# Editing an antibody against a DUF5675 domain

The target is a DUF5675 domain-containing protein from Orenia.

Target sequence: MNEIRVIRKEESEESILGEIYVDGEKVGYTLERTWKNNLPNESCIPPGEYKAFIKKKETSRWSYDVIQLEDVFKRTAIQIHVGNYPDDTQGCILVGKGKGKDAVWSSRDAFEELMSKIDSEELKVIVEYDNKKKRG

Starting antibody Fv, with each chain numbered sequentially: VH: QVQLVQSGAEVKKPGASVKVSCKASGYTFTDYYMHWVRQAPGQGLEWMGEIKPKNDRTNYNEKFKSRVTMTRDTSTSTVYMELSSLRSEDTAVYYCARRSESDAFDLWGQGTTVTVSS VL: DIQMTQSPSSLSASVGDRVTITCRASQGIYSSLAWYQQKPGKAPKLLIYSASRLETGVPSRFSGSGSGTDFTFTISSLQPEDIATYYCQQYLGLPFTFGQGTKLEIK

Folding the sequences together gives this model.
Amino acid sequence: MNEIRVIRKEESEESILGEIYVDGEKVGYTLERTWKNNLPNESCIPPGEYKAFIKKKETSRWSYDVIQLEDVFKRTAIQIHVGNYPDDTQGCILVGKGKGKDAVWSSRDAFEELMSKIDSEELKVIVEYDNKKKRG
Amino acid sequence: QVQLVQSGAEVKKPGASVKVSCKASGYTFTDYYMHWVRQAPGQGLEWMGEIKPKNDRTNYNEKFKSRVTMTRDTSTSTVYMELSSLRSEDTAVYYCARRSESDAFDLWGQGTTVTVSS
Amino acid sequence: DIQMTQSPSSLSASVGDRVTITCRASQGIYSSLAWYQQKPGKAPKLLIYSASRLETGVPSRFSGSGSGTDFTFTISSLQPEDIATYYCQQYLGLPFTFGQGTKLEIK
Repeated sequence: MNEIRVIRKEESEESILGEIYVDGEKVGYTLERTWKNNLPNESCIPPGEYKAFIKKKETSRWSYDVIQLEDVFKRTAIQIHVGNYPDDTQGCILVGKGKGKDAVWSSRDAFEELMSKIDSEELKVIVEYDNKKKRG
Repeated sequence: QVQLVQSGAEVKKPGASVKVSCKASGYTFTDYYMHWVRQAPGQGLEWMGEIKPKNDRTNYNEKFKSRVTMTRDTSTSTVYMELSSLRSEDTAVYYCARRSESDAFDLWGQGTTVTVSS
Repeated sequence: DIQMTQSPSSLSASVGDRVTITCRASQGIYSSLAWYQQKPGKAPKLLIYSASRLETGVPSRFSGSGSGTDFTFTISSLQPEDIATYYCQQYLGLPFTFGQGTKLEIK
């Protein structure tokens, strides 16, 4: 089982920037929307541990395989996928090799690296806050 | 066929505005960011900004932010770039460019020459 | 802003020569670099993305390498139709920025 860990580091009015690890190895950065009471299409998801799986491109709207989280409280189709800004997602987790103000960059390269480190049919995605990073 | 077709050449006086159009065809217009890049005579390429056609979100290079406006019309698959308060140094070829999933510009319009002279 | 510096600014070579152009970023950009060819009077054309990946339909004589701050673009055997100005471009962050260009001429 591979473990993906998303650590939320910095929050602005528009986004949460974080870091993403696979089995303890840093892959890059993450971008999520801010917390809006778990509202569908508006909010990031609750922190926690989630079972996840590879959703094949043949059964999804994406042209590539994505990581989908299971059993996210009151949410559906929460995925890790490619994108740059908060409005490229409706509550999913975006990845990048670079970060900027409310943005991640080189998202495809980061996602491909992330996928290359997954060698198990079962995945766990852990989403948590960095206890020393509380910025408004 | 997949292409970006831009509006024709423009001649303007200093202080005027210009609005250049870029019509996309052959692909799903709302799936890709559209960018504008300009090239002054004998000079290199300069990124001006981007627009997300799906929701009108824009990001502009700070150099142009006070004078540039990018818009789109999803019913005609067209983006627009308007540059106001034109100066002679705004004389350039203006390109629209599609940003691919790899973040590089894989499709370019033919360019629109804007000449600013008194 | 991430500044991109190309070298040389111009160069002249014979058909069949190996041509090398370099691009340096003012800070690390991983592999977030593209190379474009611009023929006189034409729009730029993407040749290489992710520093080393060849765009579909681009001849295999073109290649790219490097990561971090130092990047190289190579034409393994120069052809007459390769007369152009070549640009590198970083896409790690906004504003996206281009190198100053390298004008390539055939002797």

All structures and binding outcomes here are a model's predictions, not measurements.

## Mutant 1

The edit is light-chain serine 31 to glycine, in CDR-L1, where the serine only grazes the target's Asp109. Computed binding goes down, and the model cannot place the mutant reliably. So faint a contact hardly explains this, though glycine may loosen the loop.

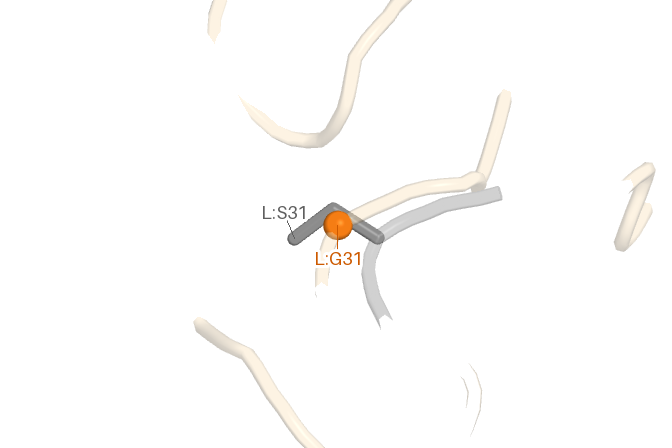
Light-chain serine 31 to glycine, with no target residue near enough to draw; close-ups show old side chains gray, new ones orange and target residues blue. Throughout, dashed lines are the polar contacts of just the one model drawn; the text follows the consensus of the predictions, so the two can differ.

## Mutant 2

Light-chain tyrosine 91 to valine changes a CDR-L3 residue that brushes the target's Trp105, Ser106 and Asp109. The result is a large predicted loss, with no dependable pose. The ring may fill space and support nearby loops in a way valine cannot.

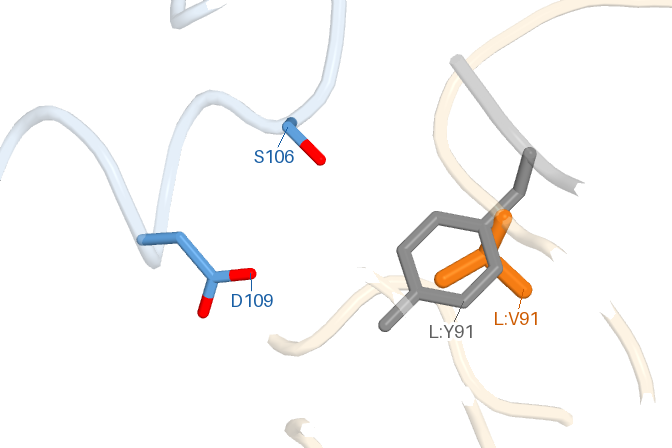
Light-chain tyrosine 91 to valine, beside target Ser106 and Asp109.

## Mutant 3

Two edits come together: heavy-chain aspartate 103 to arginine and light-chain leucine 92 to glutamate. The CDR-H3 aspartate lightly touches the target's Asn84, Ser106 and Ser107, while the CDR-L3 leucine rests against its Gly98.

This mutant ranks far lower, and its pose is uncertain. Either the charge reversal or a charge at a packing position could be responsible.

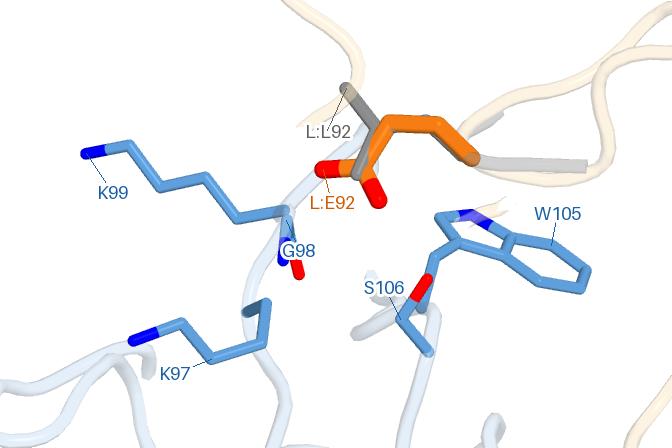
Light-chain leucine 92 to glutamate, overlaid on the parent pose with target Lys97, Gly98, Lys99, Trp105 and Ser106.

## Mutant 4

Next is heavy-chain arginine 57 to isoleucine, in CDR-H2. The arginine lies against the target's Tyr85 and Asp87 and forms a salt bridge with the latter. Computed binding falls sharply, leaving no reliable pose. Isoleucine probably lacks both the reach and the charge this acidic loop favors.

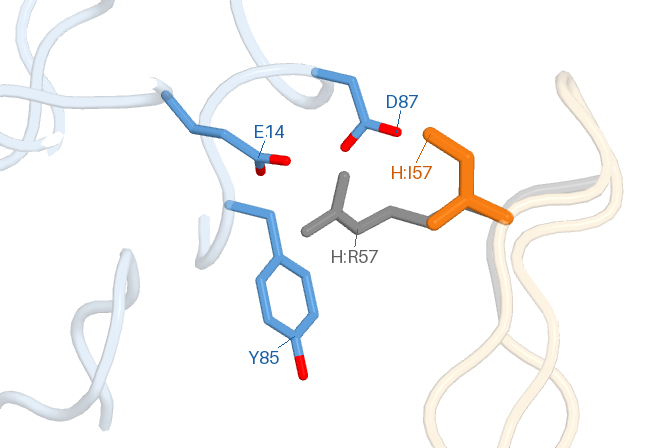
Heavy-chain arginine 57 to isoleucine, overlaid on the parent pose with target Glu14, Tyr85 and Asp87.

## Mutant 5

Heavy-chain lysine 52 to tyrosine also falls in CDR-H2. The lysine forms salt bridges with the target's Asp87 and Asp88 and hydrogen-bonds to the Asp87 backbone. The mutant is a much poorer predicted binder and cannot be placed with confidence. A bulky, neutral ring seems a poor substitute for a positive charge shared between two carboxylates.

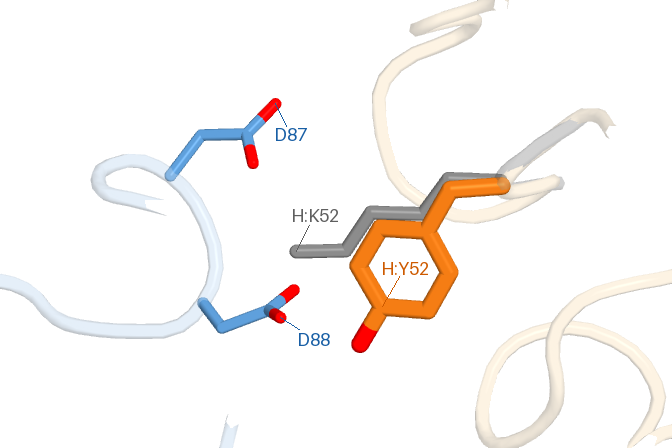
Heavy-chain lysine 52 to tyrosine, overlaid on the parent pose with target Asp87 and Asp88.

## Mutant 6

Light-chain glycine 93 to serine adds a side chain where CDR-L3 skims the target's Trp105. The ranking is essentially unchanged, and the edit is not kept. Serine touches Trp105 just as lightly, suggesting room for a small residue. Heavy-chain Asp103 gains a hydrogen bond to the target's Ser106 backbone, without evident benefit.

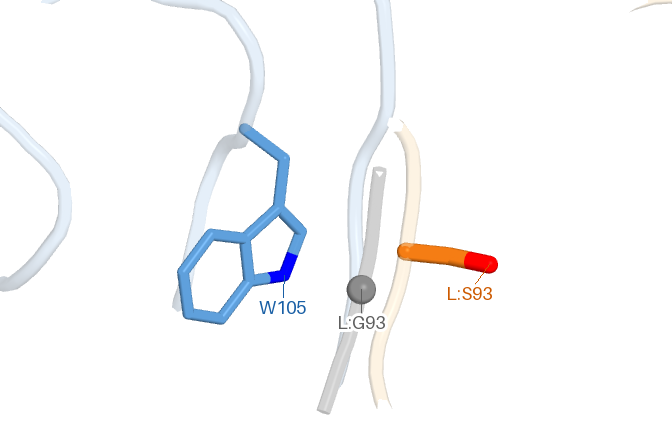
Light-chain glycine 93 to serine, next to target Trp105.

## Mutant 7

Light-chain leucine 92 to isoleucine reshapes the side chain resting on the target's Gly98. Computed binding goes up, and this becomes the parent sequence. Isoleucine packs against both Lys97 and Gly98. Its branch near the backbone may fit this strand better, since the target's glycine leaves room for a close approach.

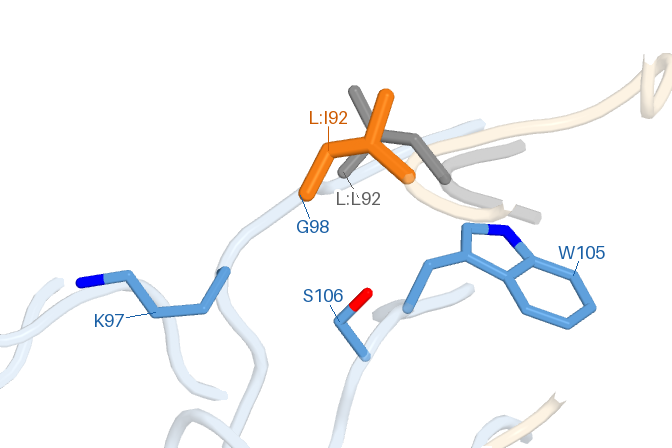
Light-chain leucine 92 to isoleucine, with target Lys97, Gly98, Trp105 and Ser106.

## Mutant 8

In CDR-H3, the edit is heavy-chain serine 102 to aspartate. The serine makes only glancing contact with Arg108, on a target helix. The mutant ranks higher, so the edit joins the parent sequence.

Asp102 forms a salt bridge with Arg108, which plausibly outweighs sitting near the target's negative Glu112. Next door, heavy-chain Asp103 now packs against the target's Ser106 and hydrogen-bonds to its Ser107 backbone.

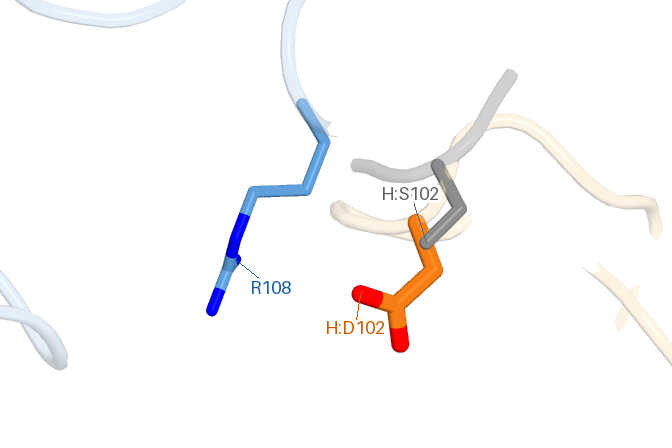
Heavy-chain serine 102 to aspartate, beside target Arg108.

## Mutant 9

This mutant pairs light-chain serine 31 to tyrosine with light-chain serine 32 to threonine. Ser31 grazes the target's Asp109, and Ser32 now hydrogen-bonds to both Ser106 and Asp109.

It is expected to be a much weaker binder, with no trustworthy pose. Added bulk may disturb those hydrogen bonds, but neither edit can be singled out.

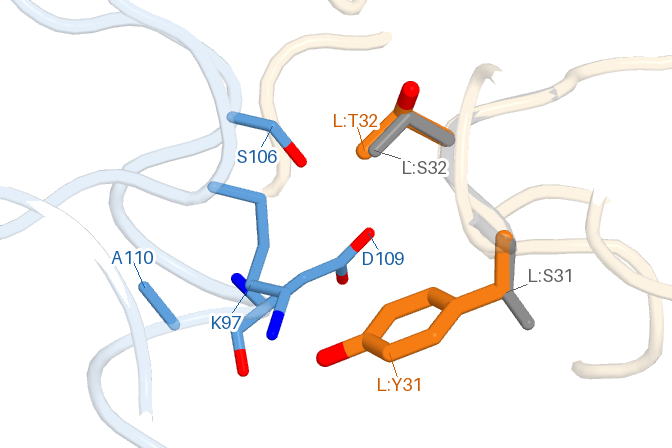
Light-chain serine 31 to tyrosine and serine 32 to threonine, overlaid on the parent pose with target Lys97, Ser106, Asp109 and Ala110.

## Mutant 10

Heavy-chain lysine 52 to glutamate alters the residue that bridges the target's Asp87 and Asp88. A steep predicted loss follows, and the pose is unresolved. Glutamate would likely repel both aspartates. Together with the tyrosine result, this suggests the position needs its positive charge.

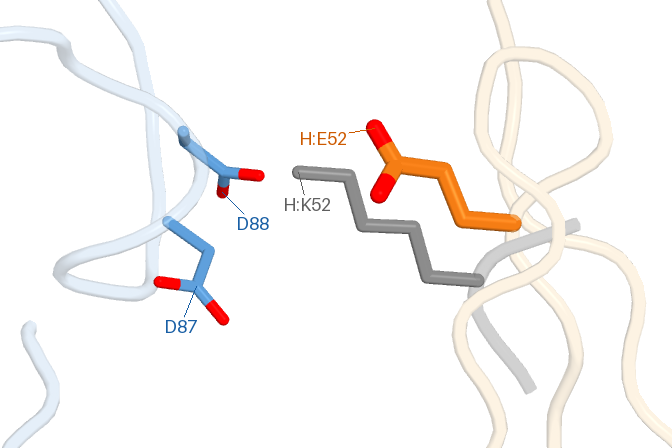
Heavy-chain lysine 52 to glutamate, with target Asp87 and Asp88.

## Mutant 11

The edit is light-chain tyrosine 91 to asparagine. In the current parent sequence, the tyrosine lies against the target's Ser106 and hydrogen-bonds to Asp109. The mutant ranks much lower and has no settled pose. Asparagine is polar but, like valine, probably too short to replace the ring and its distant hydroxyl.

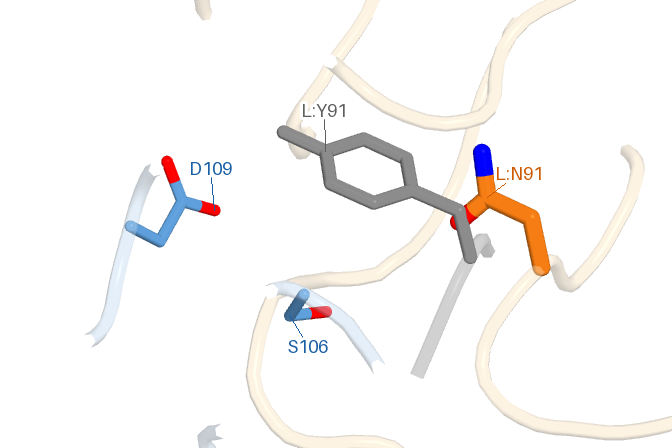
Light-chain tyrosine 91 to asparagine, with target Ser106 and Asp109.

## Mutant 12

CDR-L1 takes two edits: light-chain tyrosine 30 to aspartate and light-chain leucine 33 to valine. Tyr30 leans on the target's Lys97, while Leu33 has no consistent target contact. The pair gives a predicted gain, and both enter the parent sequence.

Asp30 keeps the packing and adds a salt bridge to Lys97, though it sits near the target's Glu113. Val33 still makes no steady contact. The bridge is a plausible cause, but an indirect contribution from valine cannot be excluded.

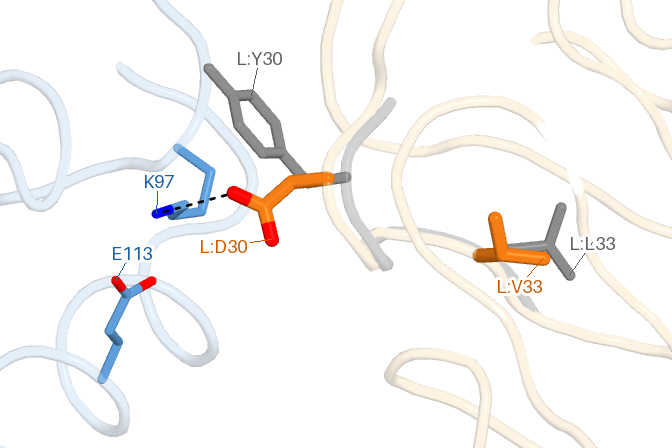
Light-chain tyrosine 30 to aspartate and leucine 33 to valine, with target Lys97 and Glu113.

## Mutant 13

Heavy-chain aspartate 102 to threonine accompanies light-chain isoleucine 92 to leucine. In this parent sequence, Asp102 only brushes the target's Arg108, and Ile92 packs against Lys97 and Gly98. Computed binding drops a long way.

Thr102 has no steady target contact, while Leu92 touches the same two residues as isoleucine. Elsewhere, heavy-chain Arg57 loses a salt bridge to the target's Glu14, heavy-chain Asp103 its packing on Ser106, and light-chain Ser32 its hydrogen bond to Asp109. This suggests a wider shift that cannot be assigned to either edit.

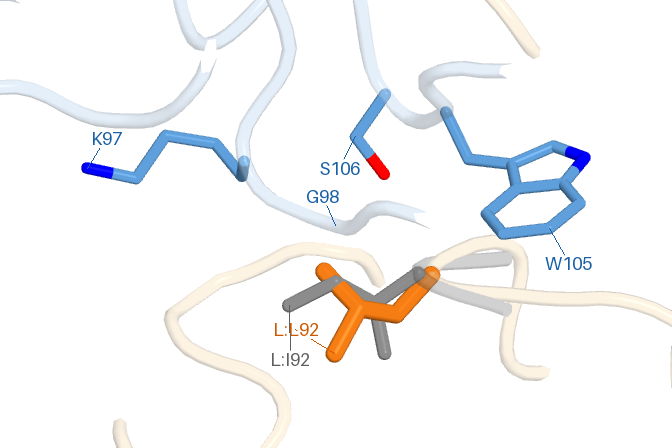
Light-chain isoleucine 92 to leucine, with target Lys97, Gly98, Trp105 and Ser106.

## Mutant 14

Light-chain isoleucine 92 to threonine is combined with light-chain glycine 93 to lysine. The isoleucine sits on the target's Lys97 and Gly98, and the glycine skims Trp105. This is a far poorer predicted binder, without a reliable pose. Threonine offers less nonpolar surface, and lysine brings bulk and positive charge toward a lysine-bearing strand; either could matter.

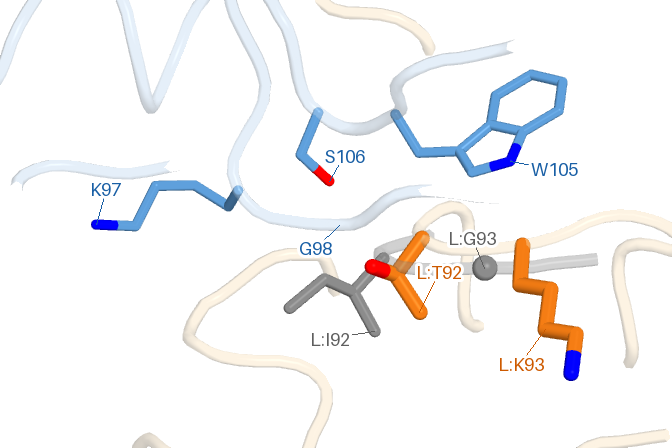
Light-chain isoleucine 92 to threonine and glycine 93 to lysine, with target Lys97, Gly98, Trp105 and Ser106.

## Mutant 15

Light-chain aspartate 30 to leucine changes the residue that packs and pairs with the target's Lys97, near Glu113. The predicted loss is large, and the model finds no convincing pose. The salt bridge appears to be worth more than relief from Glu113's like charge. Charge may not be everything, though, since neutral tyrosine held a pose here earlier.

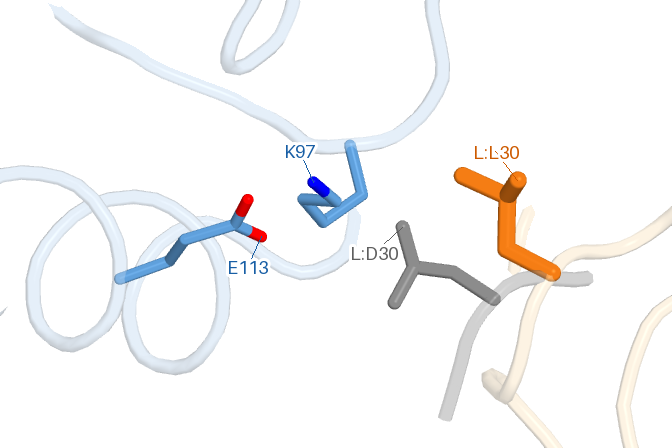
Light-chain aspartate 30 to leucine, with target Lys97 and Glu113.

## Mutant 16

Heavy-chain arginine 99 to valine edits a CDR-H3 residue that hydrogen-bonds to the target's Asn84. The mutant is expected to bind far more weakly. Valine makes no lasting target contact, and heavy-chain Asp103 now lies near the target's Asp109. The arginine may both anchor Asn84 and help keep those acids apart.

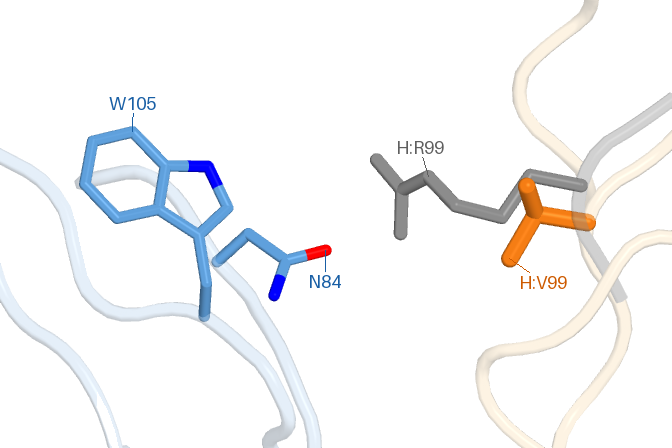
Heavy-chain arginine 99 to valine, with target Asn84 and Trp105.

## Mutant 17

The edits are light-chain serine 50 to glutamine and light-chain glycine 93 to valine. Ser50, in CDR-L2, hydrogen-bonds to the target's Asp109, and Gly93 lightly touches Trp105. The mutant ranks far lower, with its placement uncertain. Both edits enlarge small residues, so crowding at either site is possible.

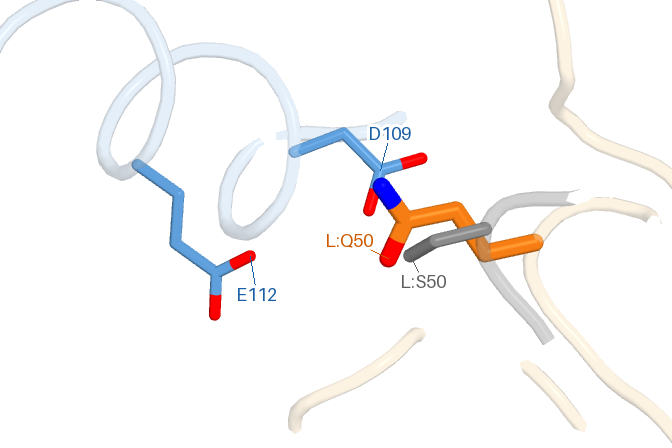
Light-chain serine 50 to glutamine, with target Asp109 and Glu112.

## What this target wants

The best design is mutant 12, which carries heavy-chain Asp102 and light-chain Asp30, Val33 and Ile92. It ranks far above the starting antibody, with a confidently predicted interface.

Final sequence: VH: QVQLVQSGAEVKKPGASVKVSCKASGYTFTDYYMHWVRQAPGQGLEWMGEIKPKNDRTNYNEKFKSRVTMTRDTSTSTVYMELSSLRSEDTAVYYCARRSEDDAFDLWGQGTTVTVSS VL: DIQMTQSPSSLSASVGDRVTITCRASQGIDSSVAWYQQKPGKAPKLLIYSASRLETGVPSRFSGSGSGTDFTFTISSLQPEDIATYYCQQYIGLPFTFGQGTKLEIK

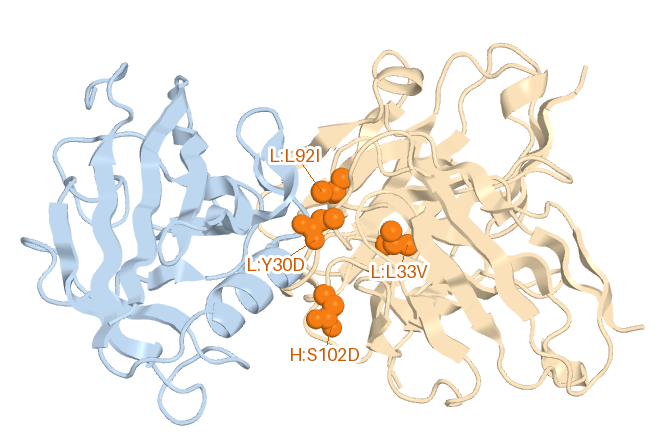
The final complex, with the target pale blue, the binder pale orange and side chains that differ from the start as orange spheres.

The predictions favor positive charge facing the target's Asp87 and Asp88, supplied by heavy-chain Lys52 and Arg57, and the long heavy-chain Arg99 reaching Asn84. Heavy-chain Tyr33, Glu50, Asn55 and Asn59 add hydrogen bonds to the same loop, though they were never varied.

Near the target's basic residues, the predictions lean toward acids: light-chain Asp30 at Lys97 and heavy-chain Asp102 near Arg108, although the latter's salt bridge does not persist in the final model. Around the target's Ser106 and Asp109, they favor light-chain Tyr91 and the small hydroxyls of Ser32 and Ser50. Nonpolar packing comes from light-chain Ile92 on Lys97 and Gly98, and from the untested light-chain Leu94 and Phe96 on Trp105.

The predictions argue against removing the positive charges at heavy-chain positions 52, 57 and 99, shrinking light-chain Tyr91, or putting leucine at light-chain 30 or glycine at 31. Extra bulk at light-chain positions 31, 32, 50 and 93 and polar residues at 92 also look risky, though that evidence comes only from paired edits.